Changes to an antibody Fv against a bacterial BolA family transcriptional regulator

The target is a bacterial BolA family transcriptional regulator: MYREPRGSVTRAGVNPEEMQKRIETAIPGASARVEGADRHFSAVVVAPAFEGRTRVEQHQMIYALFREEMASEEVHALALRTCTPAEREKETQNVAGHP

The starting Fv, numbered sequentially along each chain, is: VH: QVQLQQSGPGLVKPSGTLSLTCAVSGASITSGYLWSWVRQSPGRGLEWIGGILDARDTYYSPSLKSRVTMSVDQPKNQFSLHLTSVTAADTAVYYCARITQGTAYWGQGTLVTVSS VL: DIQLTQSPSSLSVSVGDRVTITCRASQAINDNLAWYQQKPGKAPKLLLYAADKLKSGVPSRFSGSGSGTDFTLTISSLQPEDFATYYCQHDGSRYFFGGGTKVEIK

The predicted pose of the binder on its target:
Amino acid sequence: MYREPRGSVTRAGVNPEEMQKRIETAIPGASARVEGADRHFSAVVVAPAFEGRTRVEQHQMIYALFREEMASEEVHALALRTCTPAEREKETQNVAGHP
Amino acid sequence: QVQLQQSGPGLVKPSGTLSLTCAVSGASITSGYLWSWVRQSPGRGLEWIGGILDARDTYYSPSLKSRVTMSVDQPKNQFSLHLTSVTAADTAVYYCARITQGTAYWGQGTLVTVSS
Amino acid sequence: DIQLTQSPSSLSVSVGDRVTITCRASQAINDNLAWYQQKPGKAPKLLLYAADKLKSGVPSRFSGSGSGTDFTLTISSLQPEDFATYYCQHDGSRYFFGGGTKVEIK
Repeated sequence: MYREPRGSVTRAGVNPEEMQKRIETAIPGASARVEGADRHFSAVVVAPAFEGRTRVEQHQMIYALFREEMASEEVHALALRTCTPAEREKETQNVAGHP
Repeated sequence: QVQLQQSGPGLVKPSGTLSLTCAVSGASITSGYLWSWVRQSPGRGLEWIGGILDARDTYYSPSLKSRVTMSVDQPKNQFSLHLTSVTAADTAVYYCARITQGTAYWGQGTLVTVSS
Repeated sequence: DIQLTQSPSSLSVSVGDRVTITCRASQAINDNLAWYQQKPGKAPKLLLYAADKLKSGVPSRFSGSGSGTDFTLTISSLQPEDFATYYCQHDGSRYFFGGGTKVEIK
């Protein structure tokens, strides 16, 4: 049974599925995996749009999508891991070859 | 609640090294945020010194990068500033901060005086 | 390297005045601009983010506008507690601050 909490309004788009959709819609070619609850989230995002950008720039592209929720504390924590498809491919190759 | 608590000496001799530490509670310093140092001197206002992302990636202001390093102590959830070859021009209030779009958390500030 | 130029550097104003502070970026920064208020002896306080978005708890007399290179902070009717120094800040990649604008009560 779902009830709206008083003084702690949960918006549409502050759950992992809606956050994933927002990232993948806003960042071309992005693939995102979001986990979390209770205003604490983490996301792994792979996107070709990250090519040529510093890690800080990649993170700011994602944080920009949640500026209102971060300002209101509906997203209290959003831990990020970002990589390019090439970096993701190297990780997959390294894991497969590891003992 | 994210809180930043600063520590370190408030007096440094010219040509010495300024060292400050920021202890973080309520968030992990490896959580994808840029953890920064900012200083404020009389007449110059706020100056971003640099920051560290995920206990690994460092970003320094171009004007200070030859003299600044930052480090982390992950078990203690702390990050530190080291500024070498200081002069009177480095006298300032130093803040640690977590600044992102839409939020900012600041340490209490530390006045560091560079004096012989 | 992005430079932020604030003007004016100081203002002497009366309670009730409309105050306008400008911030110009040396290159386009989209809407990646924040405004801070700082009172003596205290850490800066975030007022606005994303150029025109008000932080929760900030009075509605504060507003922002602009995108690209030219940005404005407006206080529609100055109150005594608004005596402070105001800074713009670029928050898109590396965090650079403007030189500040000191607002003094006349």

All structures and effects here come from prediction rather than measurement, and real binding may differ.

We begin with light D91S/S93Y in CDR-L3, where D91 grazes target Q60 and S93 rests against target E57. The pair is computed to be unfavorable, so the starting design remains the baseline. The variant cannot be placed reliably on the target, and either change could be responsible.

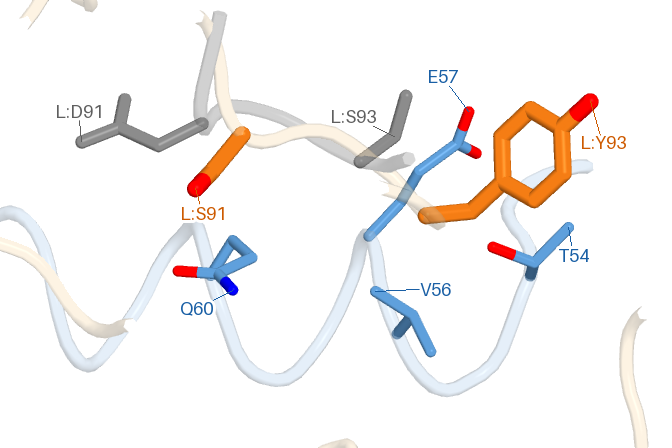
Light D91S/S93Y overlaid on the baseline pose near target T54, V56, E57 and Q60, with old side chains gray, new ones orange and target residues blue. In every panel, a dashed line is a polar contact in that particular model; the discussion ignores those that don't recur across predictions.

Heavy G32L replaces a CDR-H1 glycine whose backbone hydrogen-bonds to target H59 and Y63. This is computed to be unfavorable, and no dependable pose emerges. The main chain probably lies too close to the target to accommodate a leucine.

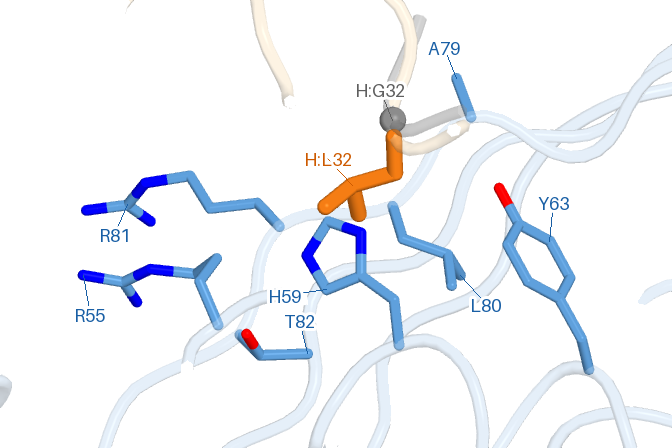
Heavy G32L overlaid on the baseline pose, with target H59, Y63, A79 and L80 among the residues drawn.

Next door, heavy Y33F removes the hydroxyl from a tyrosine that lies against target Y63 and M70 and hydrogen-bonds to the backbone of target L78. The computed effect is unfavorable, with the docking left uncertain. Since phenylalanine keeps the ring, the hydroxyl's bond to the target backbone is the likely loss.

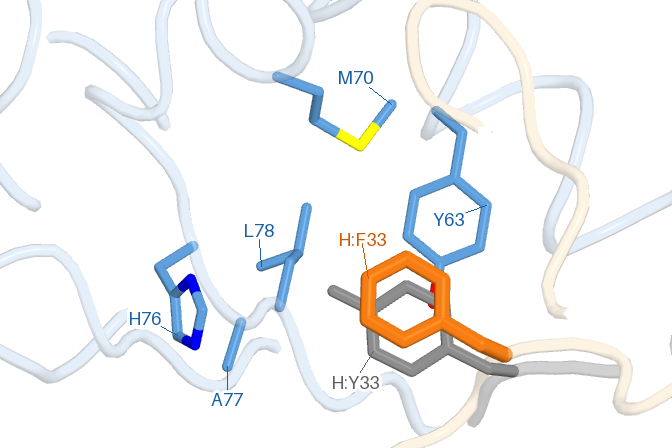
Heavy Y33F with target Y63, M70, H76, A77 and L78.

Light A50P alters a CDR-L2 alanine that sits against target R67. Proline is computed to be unfavorable here. There is no trustworthy complex to inspect, but its ring may distort the turn facing that arginine.

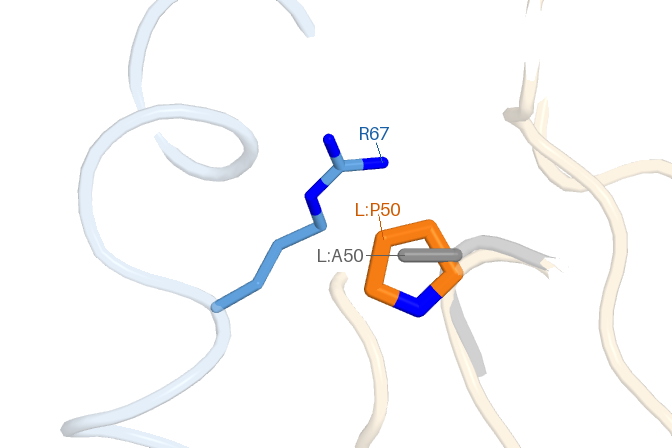
Light A50P overlaid on the baseline pose beside target R67.

The next step combines heavy L34I/G102A with light D91L. Heavy L34 contacts target V56, heavy G102 in CDR-H3 skims target R67, M70 and A71, and light D91 just reaches target Q60. The set is computed to be favorable and becomes the baseline.

Heavy A102 now packs against target R67 and A71, while heavy I34 only brushes target V56 and light L91 does the same to target Q60. Nearby, heavy Q101 gains a hydrogen bond to target R67, and heavy T100 takes over from heavy Y33 against target M70. The alanine methyl plausibly fills a small gap beside the helix, though none of the three changes can be credited alone.

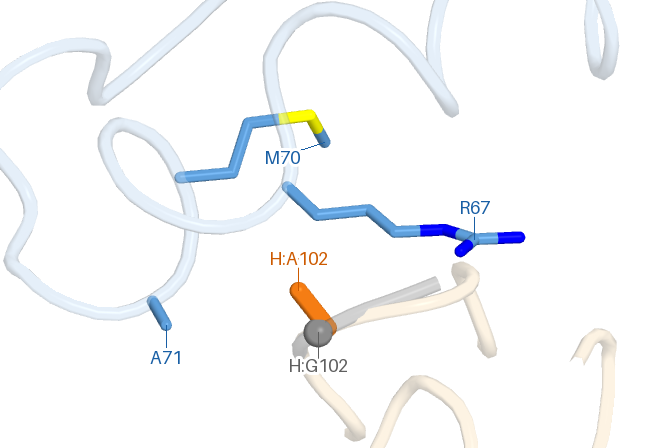
Heavy G102A with target R67, M70 and A71.

Heavy Y33D/L53R/D54T spans CDR-H1 and CDR-H2. Y33 touches target Y63 and bonds to the target L78 backbone, L53 lies across target R55, V56 and H59, and D54 grazes target H59. The combination is computed to be strongly unfavorable and gives no reliable pose. Losing the aromatic ring and putting a positive charge beside target R55 are both plausible costs.

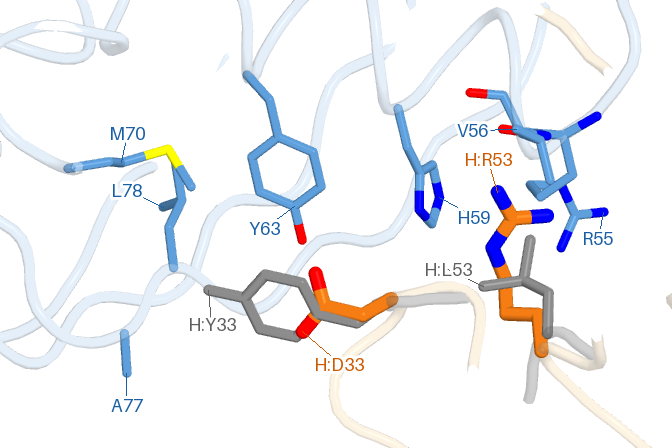
Heavy Y33D/L53R overlaid on the baseline pose, with target R55, V56, H59, Y63, M70, A77 and L78.

Heavy S31R/A102L comes with light G92A. Heavy S31 contacts target A79 and pairs backbone to backbone with target L80, heavy A102 sits against target R67 and A71, and light G92 skims target V56 and Q60. The computed result is very unfavorable. The Fv's placement becomes uncertain, so crowding is only a guess, but all three changes add bulk where small residues approach the target.

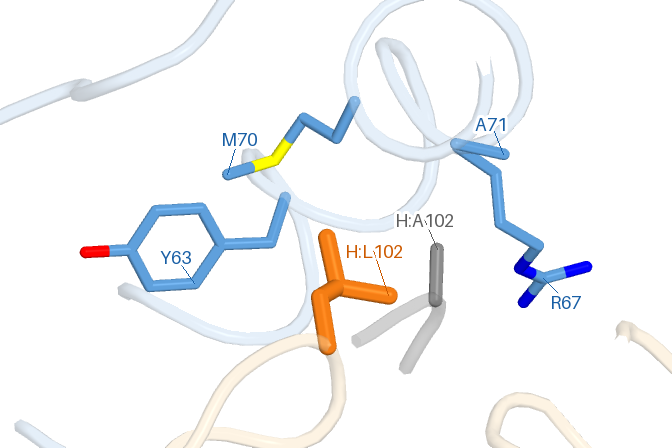
Heavy A102L with target Y63, R67, M70 and A71.

Heavy Y33K with light K53D replaces the tyrosine that engages target Y63 and L78, along with a CDR-L2 lysine in marginal contact with target E68. Together they are computed to be strongly unfavorable, and the complex is poorly defined. Loss of the tyrosine would fit the earlier variants at that position, although the new aspartate might also repel target E68.

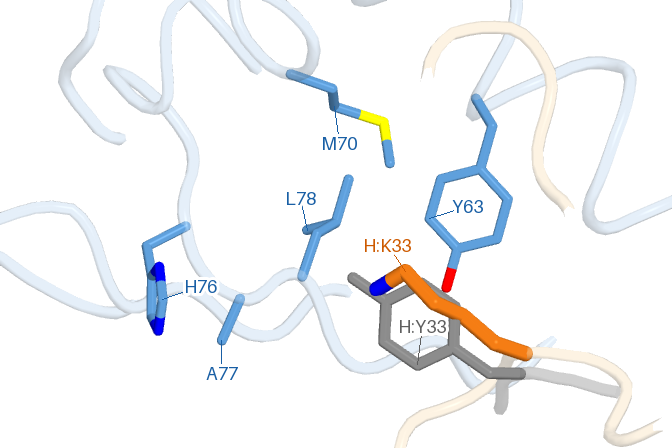
Heavy Y33K with target Y63, M70, H76, A77 and L78.

In heavy Y59S/A104G, the outgoing CDR-H2 tyrosine lies against target T54 and V56 and hydrogen-bonds to the latter's backbone, while the CDR-H3 alanine has no consistent target contact. This step is computed to be strongly favorable, and both changes enter the baseline.

Neither new residue holds a contact with the target, but the surroundings adjust. Heavy I34 settles against target R55 and V56, and heavy R56 no longer sits near the like charge of target R55. The backbone pairing with target L80 passes from heavy S31 to heavy G32, which gives up its bond to target H59. Removing the ring may let the heavy chain seat better, or the glycine may relax CDR-H3; this step cannot separate the two.

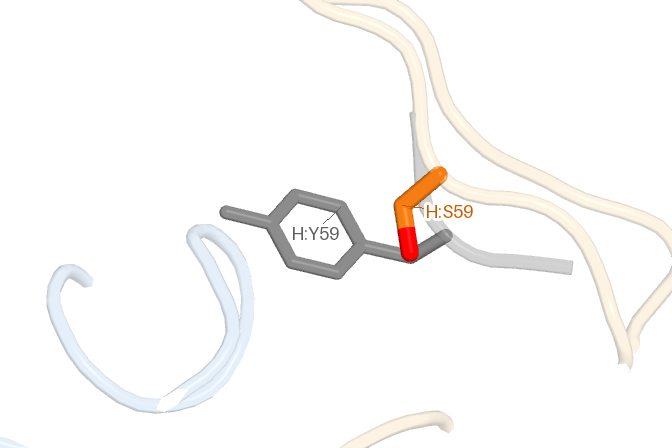
Heavy Y59S with the earlier binder overlaid on the new pose and no target residue near enough to draw.

Heavy T103D puts an acid in CDR-H3 where threonine lightly touches target M70. It is computed to be very unfavorable. The aspartate finds no stable partner on the target, and heavy R56 ends up near target R81, a like charge. The cost may come from partly desolvating a carboxylate beside a nonpolar patch.

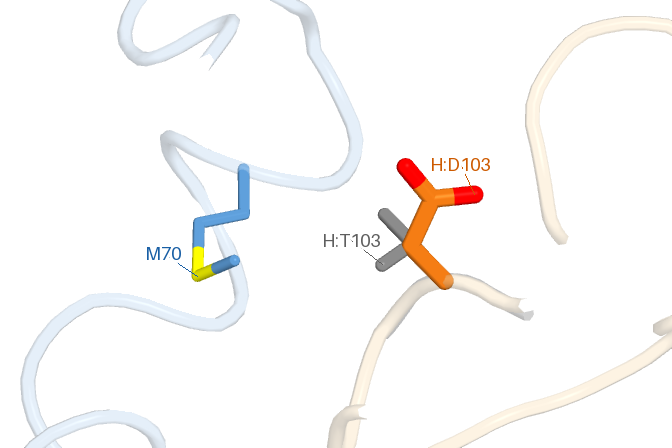
Heavy T103D with target M70.

Heavy G32V/D57N changes the glycine now paired with the target L80 backbone and a CDR-H2 aspartate that packs against target R55 and forms a salt bridge with it. The outcome is computed to be strongly unfavorable. The pose shifts, with heavy V32 touching target A79 and bonding through its backbone to target Y63, while heavy I34 leaves target R55 and H59 and heavy T100 leaves target Y63. Heavy N57 still touches target R55 but cannot form the salt bridge. Both the added bulk and the lost charge could contribute.

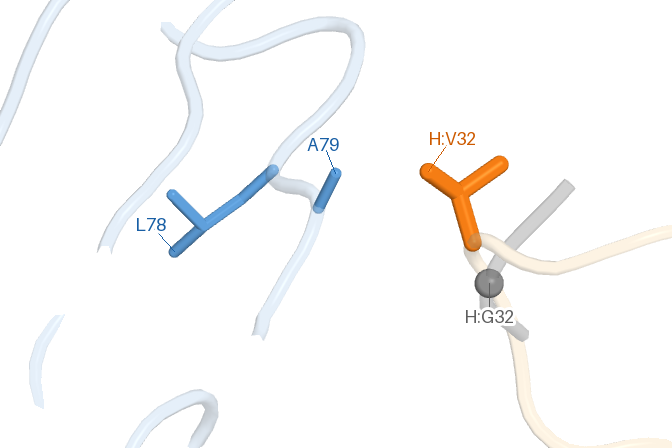
Heavy G32V near target L78 and A79, with the earlier binder overlaid on the new pose.

Heavy D57E lengthens that same acidic partner of target R55 by one methylene. Computed to be strongly favorable, it joins the baseline. The glutamate keeps both the packing and the salt bridge, and the differences appear in CDR-H1. Heavy S31 pairs with the target L78 backbone as heavy G32 releases target L80. Heavy Y33 leaves target L78, regains target M70 and bonds through its backbone to target Y63. The extra reach probably preserves the salt bridge while letting CDR-H1 settle differently along the target strand.

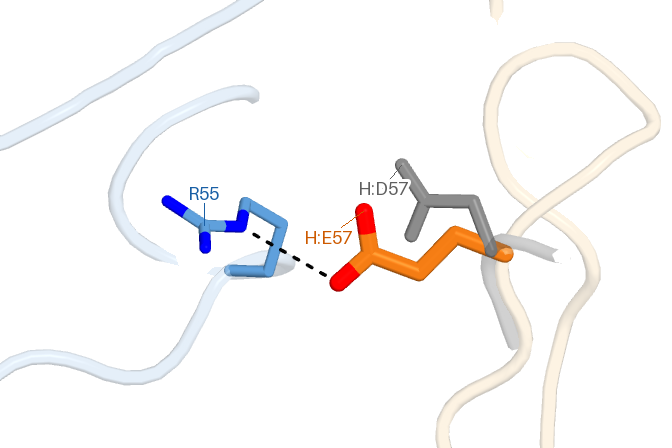
Heavy D57E beside target R55, with the earlier binder overlaid on the new pose.

Light G92N adds a side chain where CDR-L3 passes lightly over target V56, E57 and Q60. The computed effect is very unfavorable. The asparagine makes no lasting target contact, and hydrogen bonds from light S93 to target T54 and from heavy Q101 to target R67 disappear. Other contacts form, including a bond from light N32 to target R67, so the contacts alone do not explain the result. The loop may need glycine's small size or flexibility.

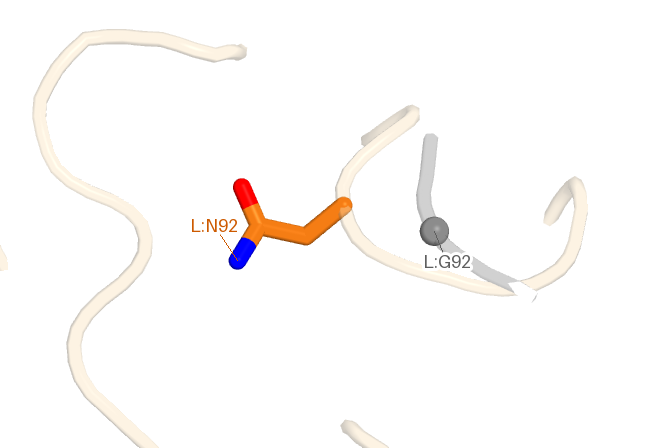
Light G92N, with no target residue near enough to draw.

Heavy S31H/G32P is paired with light L91A. Heavy S31 bonds to the target L78 backbone, heavy G32 skims target Y63, L78 and A79, and light L91 by now rests against target Q60. These changes are computed to be strongly unfavorable, leaving no credible pose. Histidine and proline could disrupt the strand pairing, and alanine would offer less surface to target Q60.

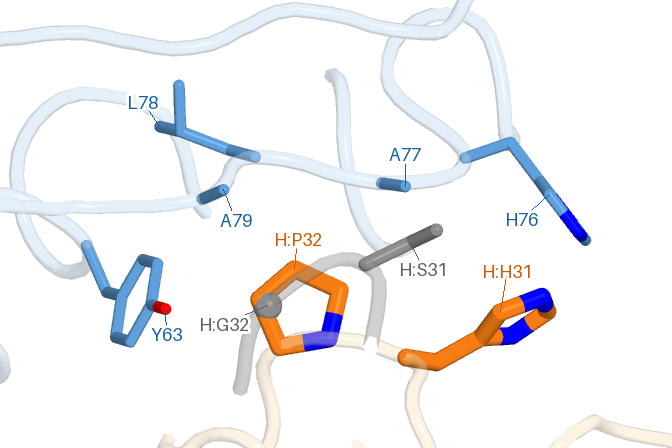
Heavy S31H/G32P with target Y63, H76, A77, L78 and A79.

Heavy E57D/S59Y restores two starting residues, replacing the glutamate bridged to target R55 and a serine that now grazes target V56. The reversal is computed to be very unfavorable. Heavy D57 keeps the salt bridge and heavy Y59 again covers target T54 and V56, but heavy R56 returns to the vicinity of target R55. Heavy S31 loses its bond to target L78, as does heavy Y33 to target Y63 and V75. This suggests that the two CDR-H2 positions, singly or together, influence how CDR-H1 sits.

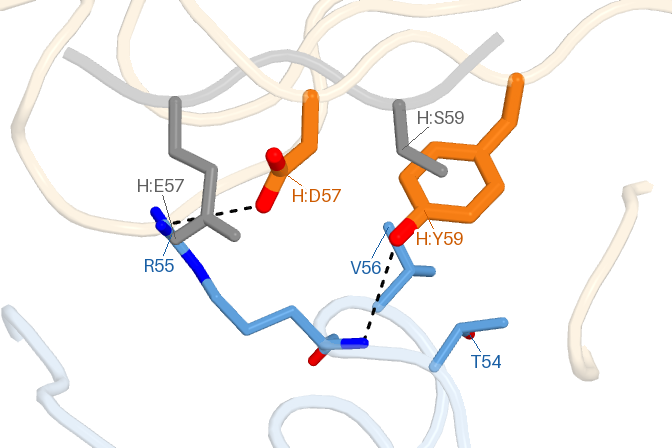
Heavy E57D/S59Y with target T54, R55 and V56.

Heavy D54N neutralizes a CDR-H2 aspartate that just reaches target L80. It is computed to be roughly neutral, and the baseline stays. The asparagine hydrogen-bonds to the target L80 backbone and heavy A102 gains contact with target A71, while heavy I34 loses target Q60. These gains and losses may simply cancel.

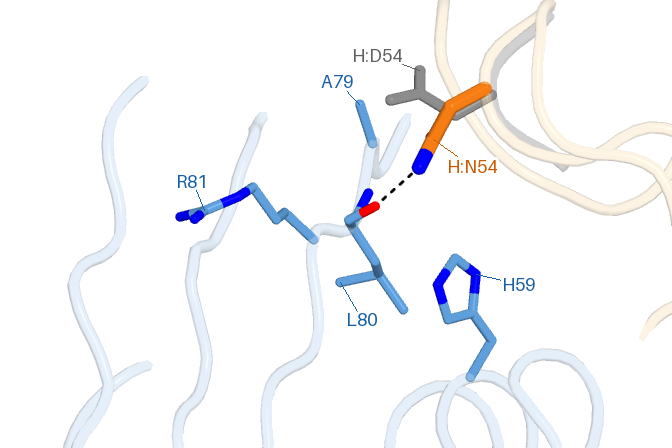
Heavy D54N with target H59, A79, L80 and R81.

The best design carries heavy L34I/D57E/Y59S/G102A/A104G and light D91L. It is computed to be far more favorable than the start, with a confidently predicted interface.

Its sequence is: VH: QVQLQQSGPGLVKPSGTLSLTCAVSGASITSGYIWSWVRQSPGRGLEWIGGILDARETSYSPSLKSRVTMSVDQPKNQFSLHLTSVTAADTAVYYCARITQATGYWGQGTLVTVSS VL: DIQLTQSPSSLSVSVGDRVTITCRASQAINDNLAWYQQKPGKAPKLLLYAADKLKSGVPSRFSGSGSGTDFTLTISSLQPEDFATYYCQHLGSRYFFGGGTKVEIK

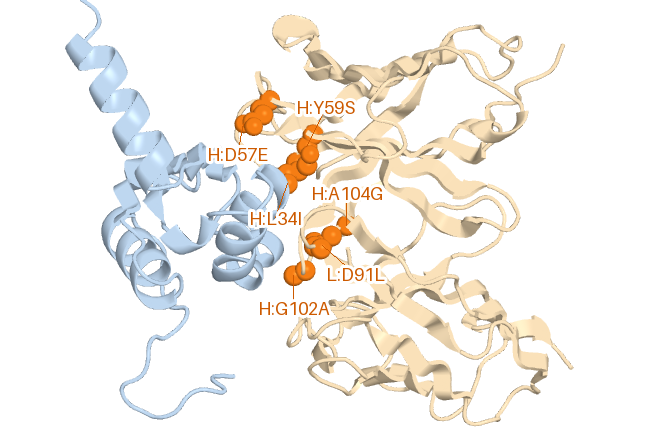
The final complex, with the target pale blue, the binder pale orange and side chains that differ from the start as orange spheres.

Against this target, the predictions favor a CDR-H1 that lies close along the strand around target L78. Heavy S31 supplies backbone pairing, heavy 32 does best as glycine, and heavy Y33 offers a ring to target Y63, M70 and H76 and a hydroxyl to the backbone of target V75 and H76. Around target R55 and V56, they favor aliphatic residues at heavy 34 and 53 and glutamate over aspartate at heavy 57. Serine at heavy 59 is preferred, at least alongside glycine at heavy 104. Along the helix, heavy Q101, a small heavy A102 and acidic light D31 surround target R67, while light L91 covers target Q60.

The predictions argue against replacing heavy Y33, enlarging the glycines at heavy 32 and light 92, putting proline at light 50 or placing an acid at heavy 103. A positive charge beside target R55 also looks unhelpful, though that evidence comes only from combined changes.